Editing a minibinder against a YCII-related domain-containing protein

The target is a YCII-related domain-containing protein from Microbacteriaceae, possibly just one domain of it.

Target sequence: MKFMLTIYGNSEAWDALTAADIDERDRVHKAVHDELRASGELLASGELDNDVAKVVRTERGTVSVSDGPFTEAKEMVGGYYLVDCTSLDRAVEIAGRFTEAEYAPIEVRGLV

Starting minibinder sequence: SFFLGNHGGSRLEGILNYFLDRARKRNPSLEEFVKRFQNFPKDMSKAEVREAIELVKANPDIPEDRRAAMLEILRAKL

Folding the sequences together gives this model.
């Protein structure tokens, strides 16, 4: 079963992180990435640059482009994992390992 | 690794560059920058503090006022 794990950003929380907090966050991401790769559960992962974002629309055949990100929400997508695992419970377990879950939501969504 | 892999050579250098990149993107006042940086080295060992001092001294992209403030904060932890 395929799931998208979306790691949301919280600028206020990110700005308060110590060097030790940043180090632990990276260690956990590396550990989870390497374990999911070894188990065959990792399809893809990445970090998003919210300063390099555009929103594209088409109306009556005309393309319009505006600055992104799309959402006006205070929490923006910072990173993602695409996983192929046995269950939703397993995907939730993976998401719960990330230190970001302590200060911002991680969304788990199934793929069709 | 993919969060820090593009920020420099040593692990501490990667962490420091992440902090500086976020600060640069927000363009804070000196007062806001100092407030953020005071807590950043909270749990560093003295060896890590000495390494951070050398990294701050060597980084050409740190503005002079911010460099001076960072060094003052780091040296106070020795």

All structures and binding changes here are computational predictions, and none has been checked by measurement.

The first design carries Arg26Ser, which is predicted to strengthen binding. In the binder's first helix, Arg26 forms a salt bridge with target Asp15, whereas serine only rests against it. The pose shifts: binder Phe19 reaches target Ile22, and binder Arg36 and Asn39 gain contacts with target Ala19 and Thr18, while the salt bridges from binder Lys25 to target Asp49 and binder Arg36 to target Asp15 break. The benefit may come from this reseating. This design becomes the baseline.

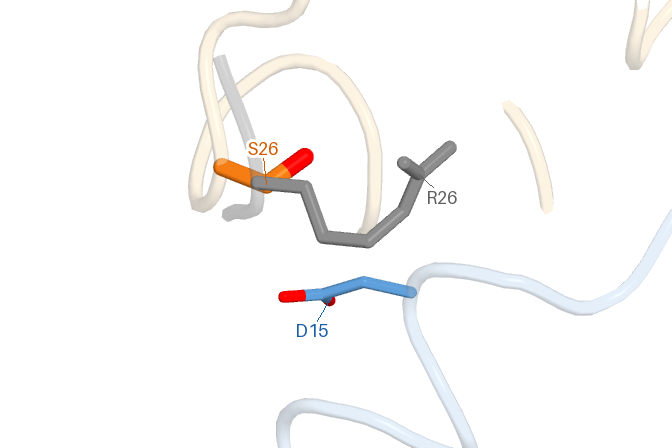
Arg26Ser near target Asp15, with the old binder overlaid on the new pose, the old side chain gray, the new one orange and target residues blue. Each close-up shows one of several predicted models, with close polar atoms joined by dashes; the text counts only contacts that most of the models share.

With Phe3Arg + Tyr18Glu + Arg22Leu, the modelled interface deteriorates sharply. In the baseline, Phe3 in the binder's N-terminal loop lies on target Gly46 and Glu47. From the first helix, binder Tyr18 contacts target Ile22 and Arg25, and binder Arg22 contacts target Trp14 and pairs with Asp15. Aromatic packing and a charge pair go at once, no reliable pose emerges, and the loss cannot be assigned to one edit.

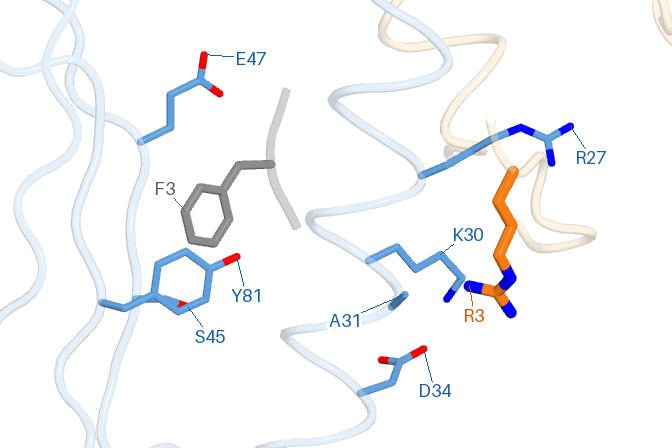
Phe3Arg overlaid on the baseline pose, with target Lys30, Glu47 and Tyr81 among the residues drawn.

Phe3Asp alone gives a much poorer predicted binder, with no dependable placement on the target. Aspartate probably fails on two grounds: it cannot cover the target strand at Gly46 as a ring does, and it brings negative charge toward target Glu47.

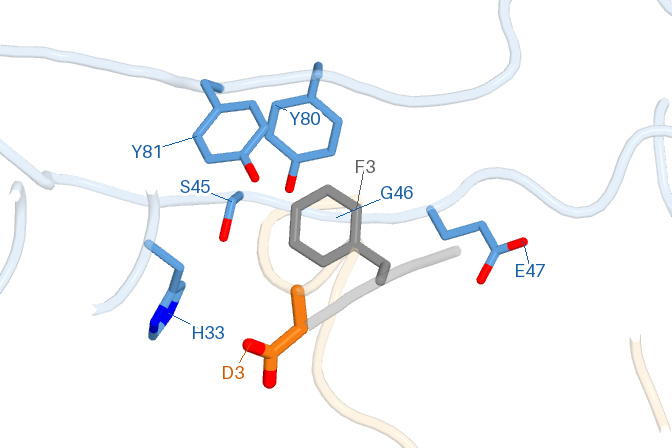
Phe3Asp overlaid on the baseline pose near target Gly46, Glu47 and Tyr81.

The Phe37Leu design ranks far lower. Phe37, in the binder's second helix, only grazes target Ala19, and leucine makes no consistent contact. The losses appear elsewhere, as binder Tyr18 lets go of target Arg25 and binder Ser26 leaves target Asp15. The larger ring may support the helix arrangement that presents those residues.

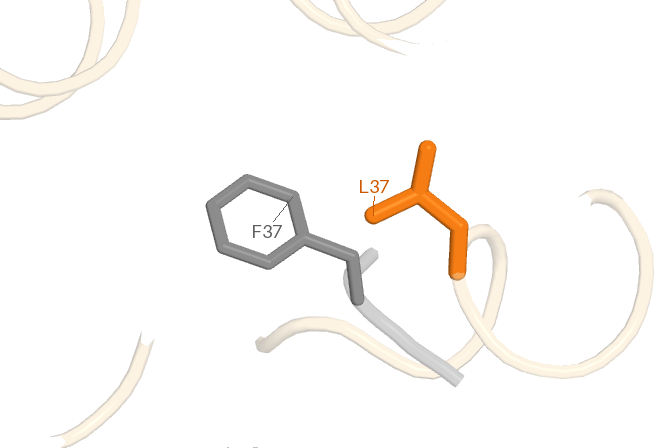
Phe37Leu, with no target residue near enough to draw.

Phe2Trp leaves predicted binding about the same. Binder Phe2 rests on target His29, and the larger indole keeps that contact while also reaching target Ile7, Arg25, Glu47, Gly78, Gly79 and Glu100. There is evidently room in the model for a bigger ring, but the wider contact brings no advantage and the edit is not kept.

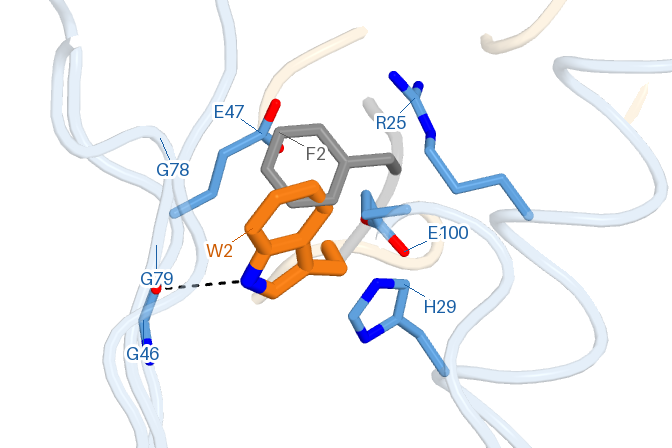
Phe2Trp among target Arg25, His29, Glu47 and Glu100.

Phe2Tyr + Asn39Gln + Phe40Tyr is predicted to weaken binding severely. Besides the Phe2 contact with target His29, these edits affect the second helix, where binder Asn39 lies on target Thr18 with a backbone hydrogen bond to Ala20, and binder Phe40 sits on target Ala19. The changes add just two hydroxyls and a methylene, yet the pose becomes uncertain. The second helix may fit too closely for them, though none is tested alone.

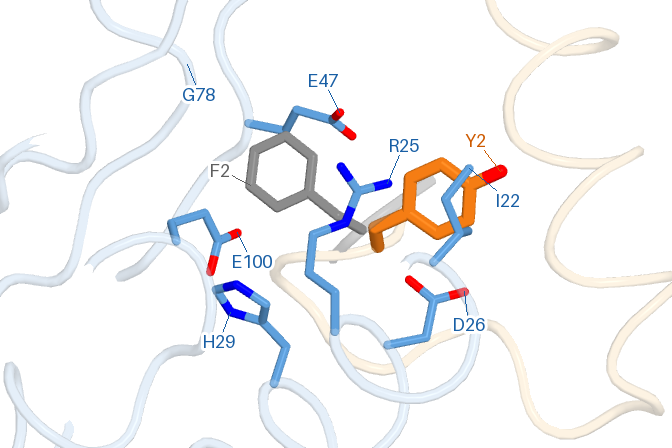
Phe2Tyr near target Arg25, Asp26, His29 and Glu47.

Tyr18Lys is markedly inferior by the score and yields no credible pose. The binder's tyrosine lies against target Ile22 and Arg25 and hydrogen bonds to the arginine. Lysine offers no flat surface and puts a positive charge near another, which suggests that this site suits a neutral aromatic with a polar tip.

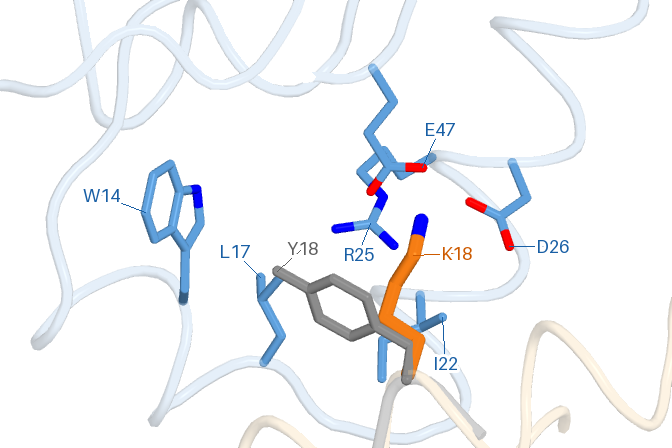
Tyr18Lys overlaid on the baseline pose near target Ile22 and Arg25.

Under Leu4Phe + Asn6Trp + Glu48Gln, the modelled interface improves. The edited residues do little directly: binder position 4 trades a faint contact with target Glu47 for one with His33, and neither loop position 6 nor position 48 in the third helix engages the target consistently. The pose moves, however. Binder Arg11 and Lys25 gain salt bridges to target Asp26 and Asp49, and binder Arg36 settles against target Asp15, although binder Phe19 and Ser26 lose their contacts. The effect seems indirect and belongs to the group. All three edits enter the baseline.

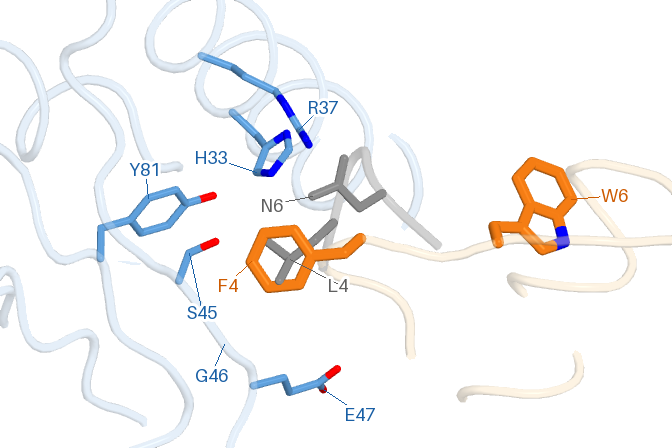
Leu4Phe + Asn6Trp near target His33, Gly46, Glu47 and Tyr81.

His7Asp ranks far below this baseline, and the complex is no longer placed with confidence. His7, in the binder's N-terminal loop, has no lasting target contact, so contacts do not explain the result. An altered loop shape or added negative charge near an acidic target surface could be responsible.

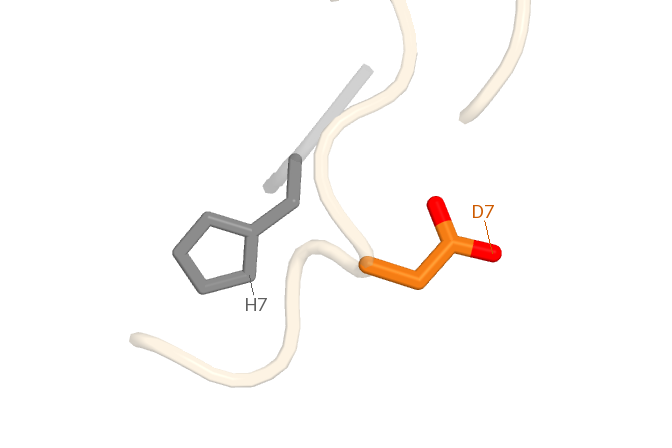
His7Asp, with no target residue within drawing distance.

Phe2Leu + Leu30Phe + Gln38Arg makes a far poorer predicted binder, without a trustworthy pose. In the current baseline, binder Phe2 leans on target Asp26, and its backbone hydrogen bonds to target Glu47. Leu30 and Gln38, in the binder's second helix, make no regular contact. Only position 2 is visibly at the interface, but that does not establish it as the cause.

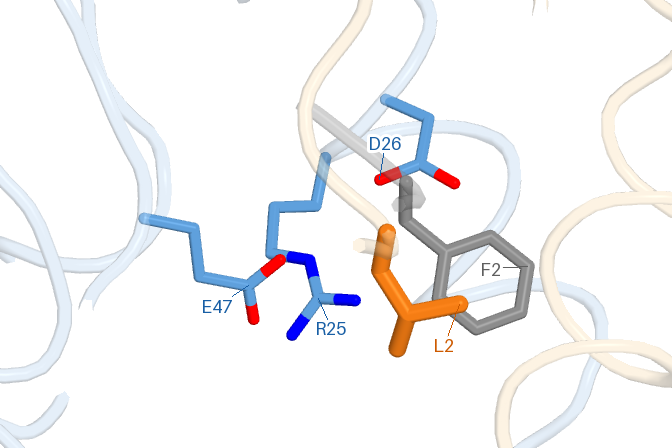
Phe2Leu beside target Arg25, Asp26 and Glu47.

For Phe2Asn + Phe3Thr + Phe40Gln, predicted binding weakens greatly and no convincing pose remains. Along with the Phe2 ring go binder Phe3, which covers target His29, Gly46 and Glu47, and binder Phe40, which lies on target Thr18 and Ala19. Replacing rings with polar groups plausibly strips packing from two separate patches.

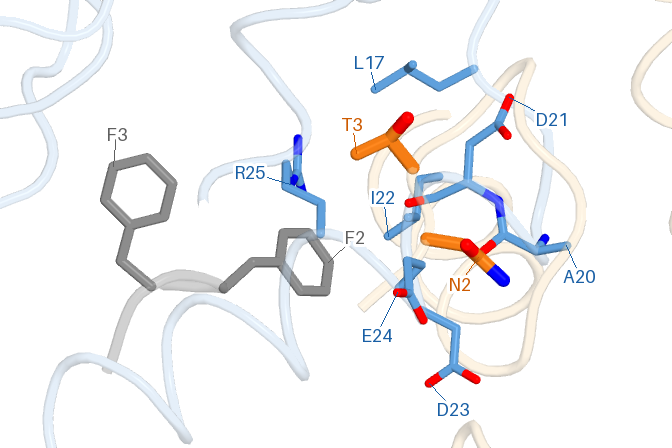
Phe2Asn + Phe3Thr overlaid on the baseline pose, with target Ile22, Asp23 and Arg25 among the residues drawn.

The Phe4Ser + Arg22His + Lys42His design is heavily inferior by the score, and its placement is unresolved. Binder Phe4 and Lys42 only brush target His33 and Thr18, while binder Arg22 lies on target Trp14 and forms a salt bridge with Asp15. Histidine is shorter and mostly neutral, making Arg22His a reasonable but unconfirmed suspect.

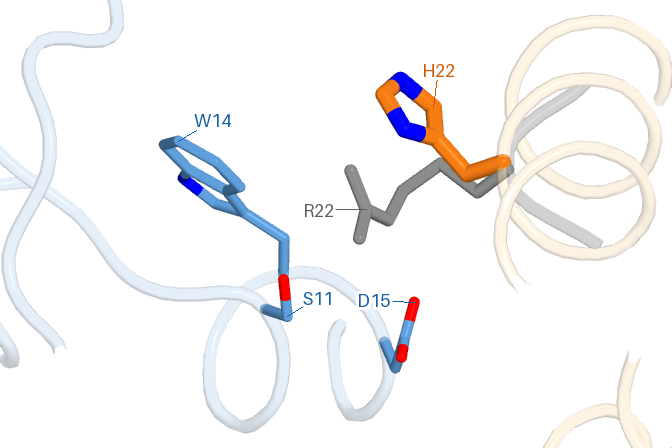
Arg22His overlaid on the baseline pose near target Ser11, Trp14 and Asp15.

With Arg11Lys + Arg36His + Asp43Glu, the design ranks much lower and has no reliable pose. Binder Arg11 bridges target Asp23 and Asp26, binder Arg36 pairs with target Asp15, and binder Asp43 merely skims target Ala20. Lysine keeps the charge but lacks arginine's broad hydrogen-bonding head, and histidine largely gives up the charge. Either could loosen the hold on the target's aspartates.

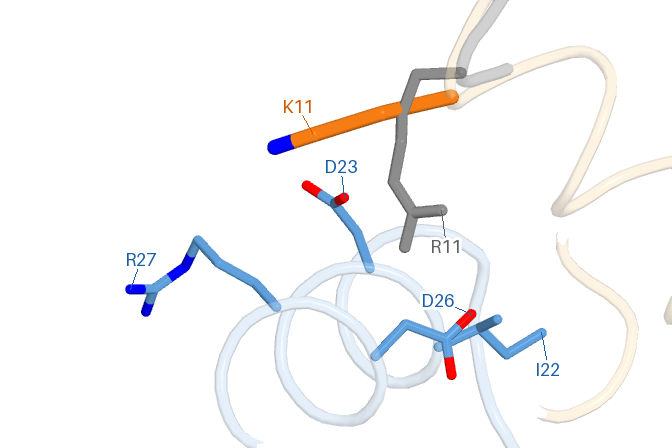
Arg11Lys overlaid on the baseline pose near target Asp23, Asp26 and Arg27.

Phe3Tyr + Phe4Tyr + Arg11Ser causes a steep deterioration of the modelled interface, leaving the pose in doubt. Serine cannot reproduce the salt bridges from binder Arg11 to target Asp23 and Asp26. The tyrosines add hydroxyls to the loop rings near target His29, Glu47 and His33, and their share of the loss is unknown.

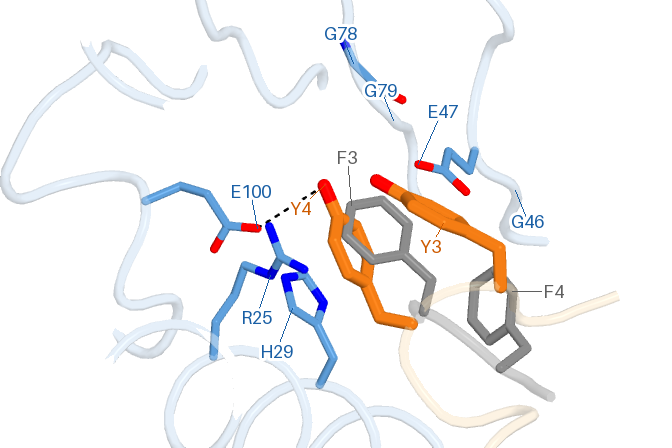
Phe3Tyr + Phe4Tyr near target Arg25, His29, Gly46 and Glu47.

Ser1Gln + Phe4Leu + Met44Leu is predicted to weaken binding substantially. Binder Ser1 hydrogen bonds to target Glu47, which glutamine hardly reaches. In a shifted pose, binder Leu4 contacts target Asp26, Leu44 sits closer on target Ala19, and Phe2 meets target Gly46 and Tyr81. Binder Phe3 gains target Lys30 but leaves Glu47. The new contacts apparently do not compensate for the looser hold on that target residue.

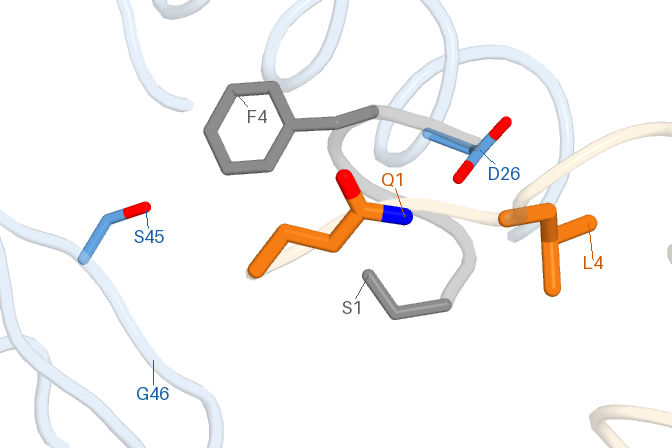
Ser1Gln + Phe4Leu near target Asp26, Ser45 and Gly46, with the old binder overlaid on the new pose.

Phe2Asn alone produces a much poorer predicted binder. The ring's contact with target Asp26 and the backbone hydrogen bond to target Glu47 give way to glancing contacts with those residues and Arg25. Binder Arg11 also loses its salt bridge to target Asp26. Since tryptophan is tolerated on the earlier baseline, a small polar side chain may be too slight an anchor for this loop.

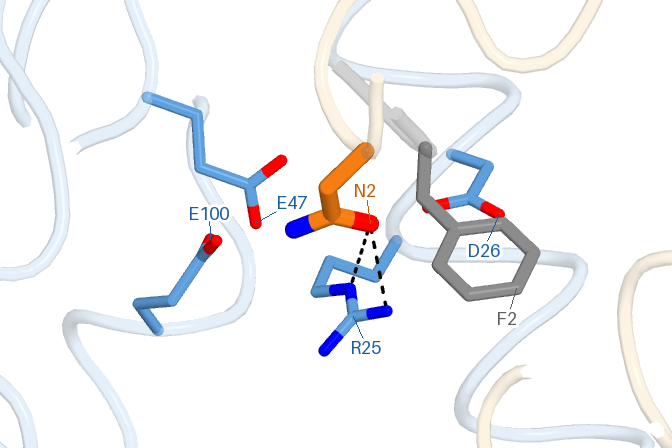
Phe2Asn near target Arg25, Asp26, Glu47 and Glu100.

Phe2Leu + Leu30Phe + Pro41Val is superior by the score. Binder Leu2 only grazes target Glu47, and Phe30 and Val41 in the second helix make no sustained contact. Binder Asn39 gains a hydrogen bond to the backbone of target Ala16, while the salt bridges from binder Arg11 to target Asp26 and binder Lys25 to target Asp49 disappear. These contacts hardly explain the gain, though replacing proline may let the helix settle differently. The earlier design sharing the first two edits has Gln38Arg instead of Pro41Val, so the opposite outcomes could reflect harm from Arg38, help from Val41, or both. Position 2 evidently need not be aromatic in this setting. All three edits are kept.

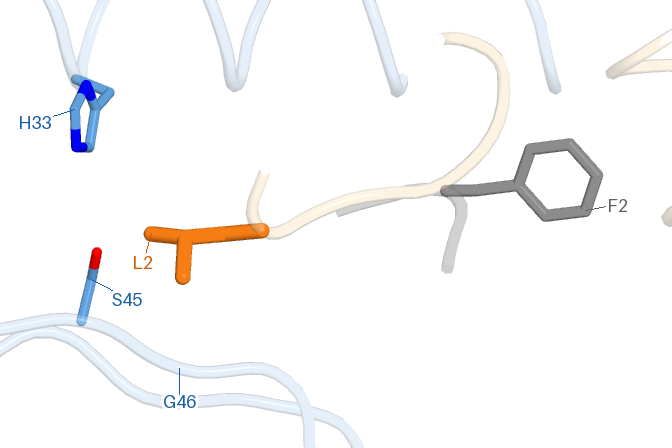
Phe2Leu near target His33, Ser45 and Gly46, with the old binder overlaid on the new pose.

This last design is the best overall, combining Phe2Leu + Leu4Phe + Asn6Trp + Arg26Ser + Leu30Phe + Pro41Val + Glu48Gln. It ranks far higher than the start, and its interface is predicted with confidence.

Final sequence: SLFFGWHGGSRLEGILNYFLDRARKSNPSFEEFVKRFQNFVKDMSKAQVREAIELVKANPDIPEDRRAAMLEILRAKL

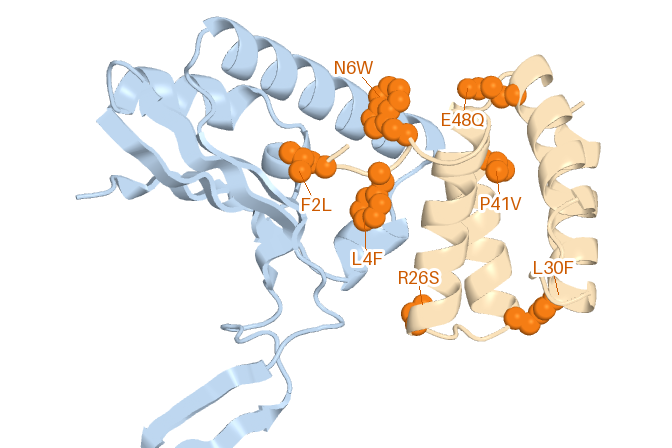
The final complex, with the target pale blue, the binder pale orange and side chains that differ from the start as orange spheres.

The predictions favor a binder that combines hydrophobic packing along the target's helical face with positive charges aimed at its aspartates. Binder Ile15, Tyr18 and Phe40 gather around target Ile22, with Ile15 and Phe40 also covering Ala19 and Tyr18 hydrogen bonding to target Arg25. Binder Arg11 pairs with target Asp23, binder Arg22 and Arg36 with target Asp15, and binder Lys25 with target Asp51. The arginines at 11, 22 and 36 are changed only in combination, so their individual worth is inferred. Extra charge is not always useful, since serine outranks arginine at position 26.

In the binder's N-terminal loop, the models favor Phe3 against target His29, Glu47 and Tyr81, and accept a hydrophobic residue at position 2. Binder Trp6 ends up on target Lys30, while binder Asn39 and Lys42 meet target Ala16 and Thr18. The predictions argue against aspartate at binder positions 3 and 7, asparagine at 2, lysine at 18 and leucine at 37. Positions with little direct contact can still matter greatly, and a wider set of contacts does not by itself make a better predicted binder.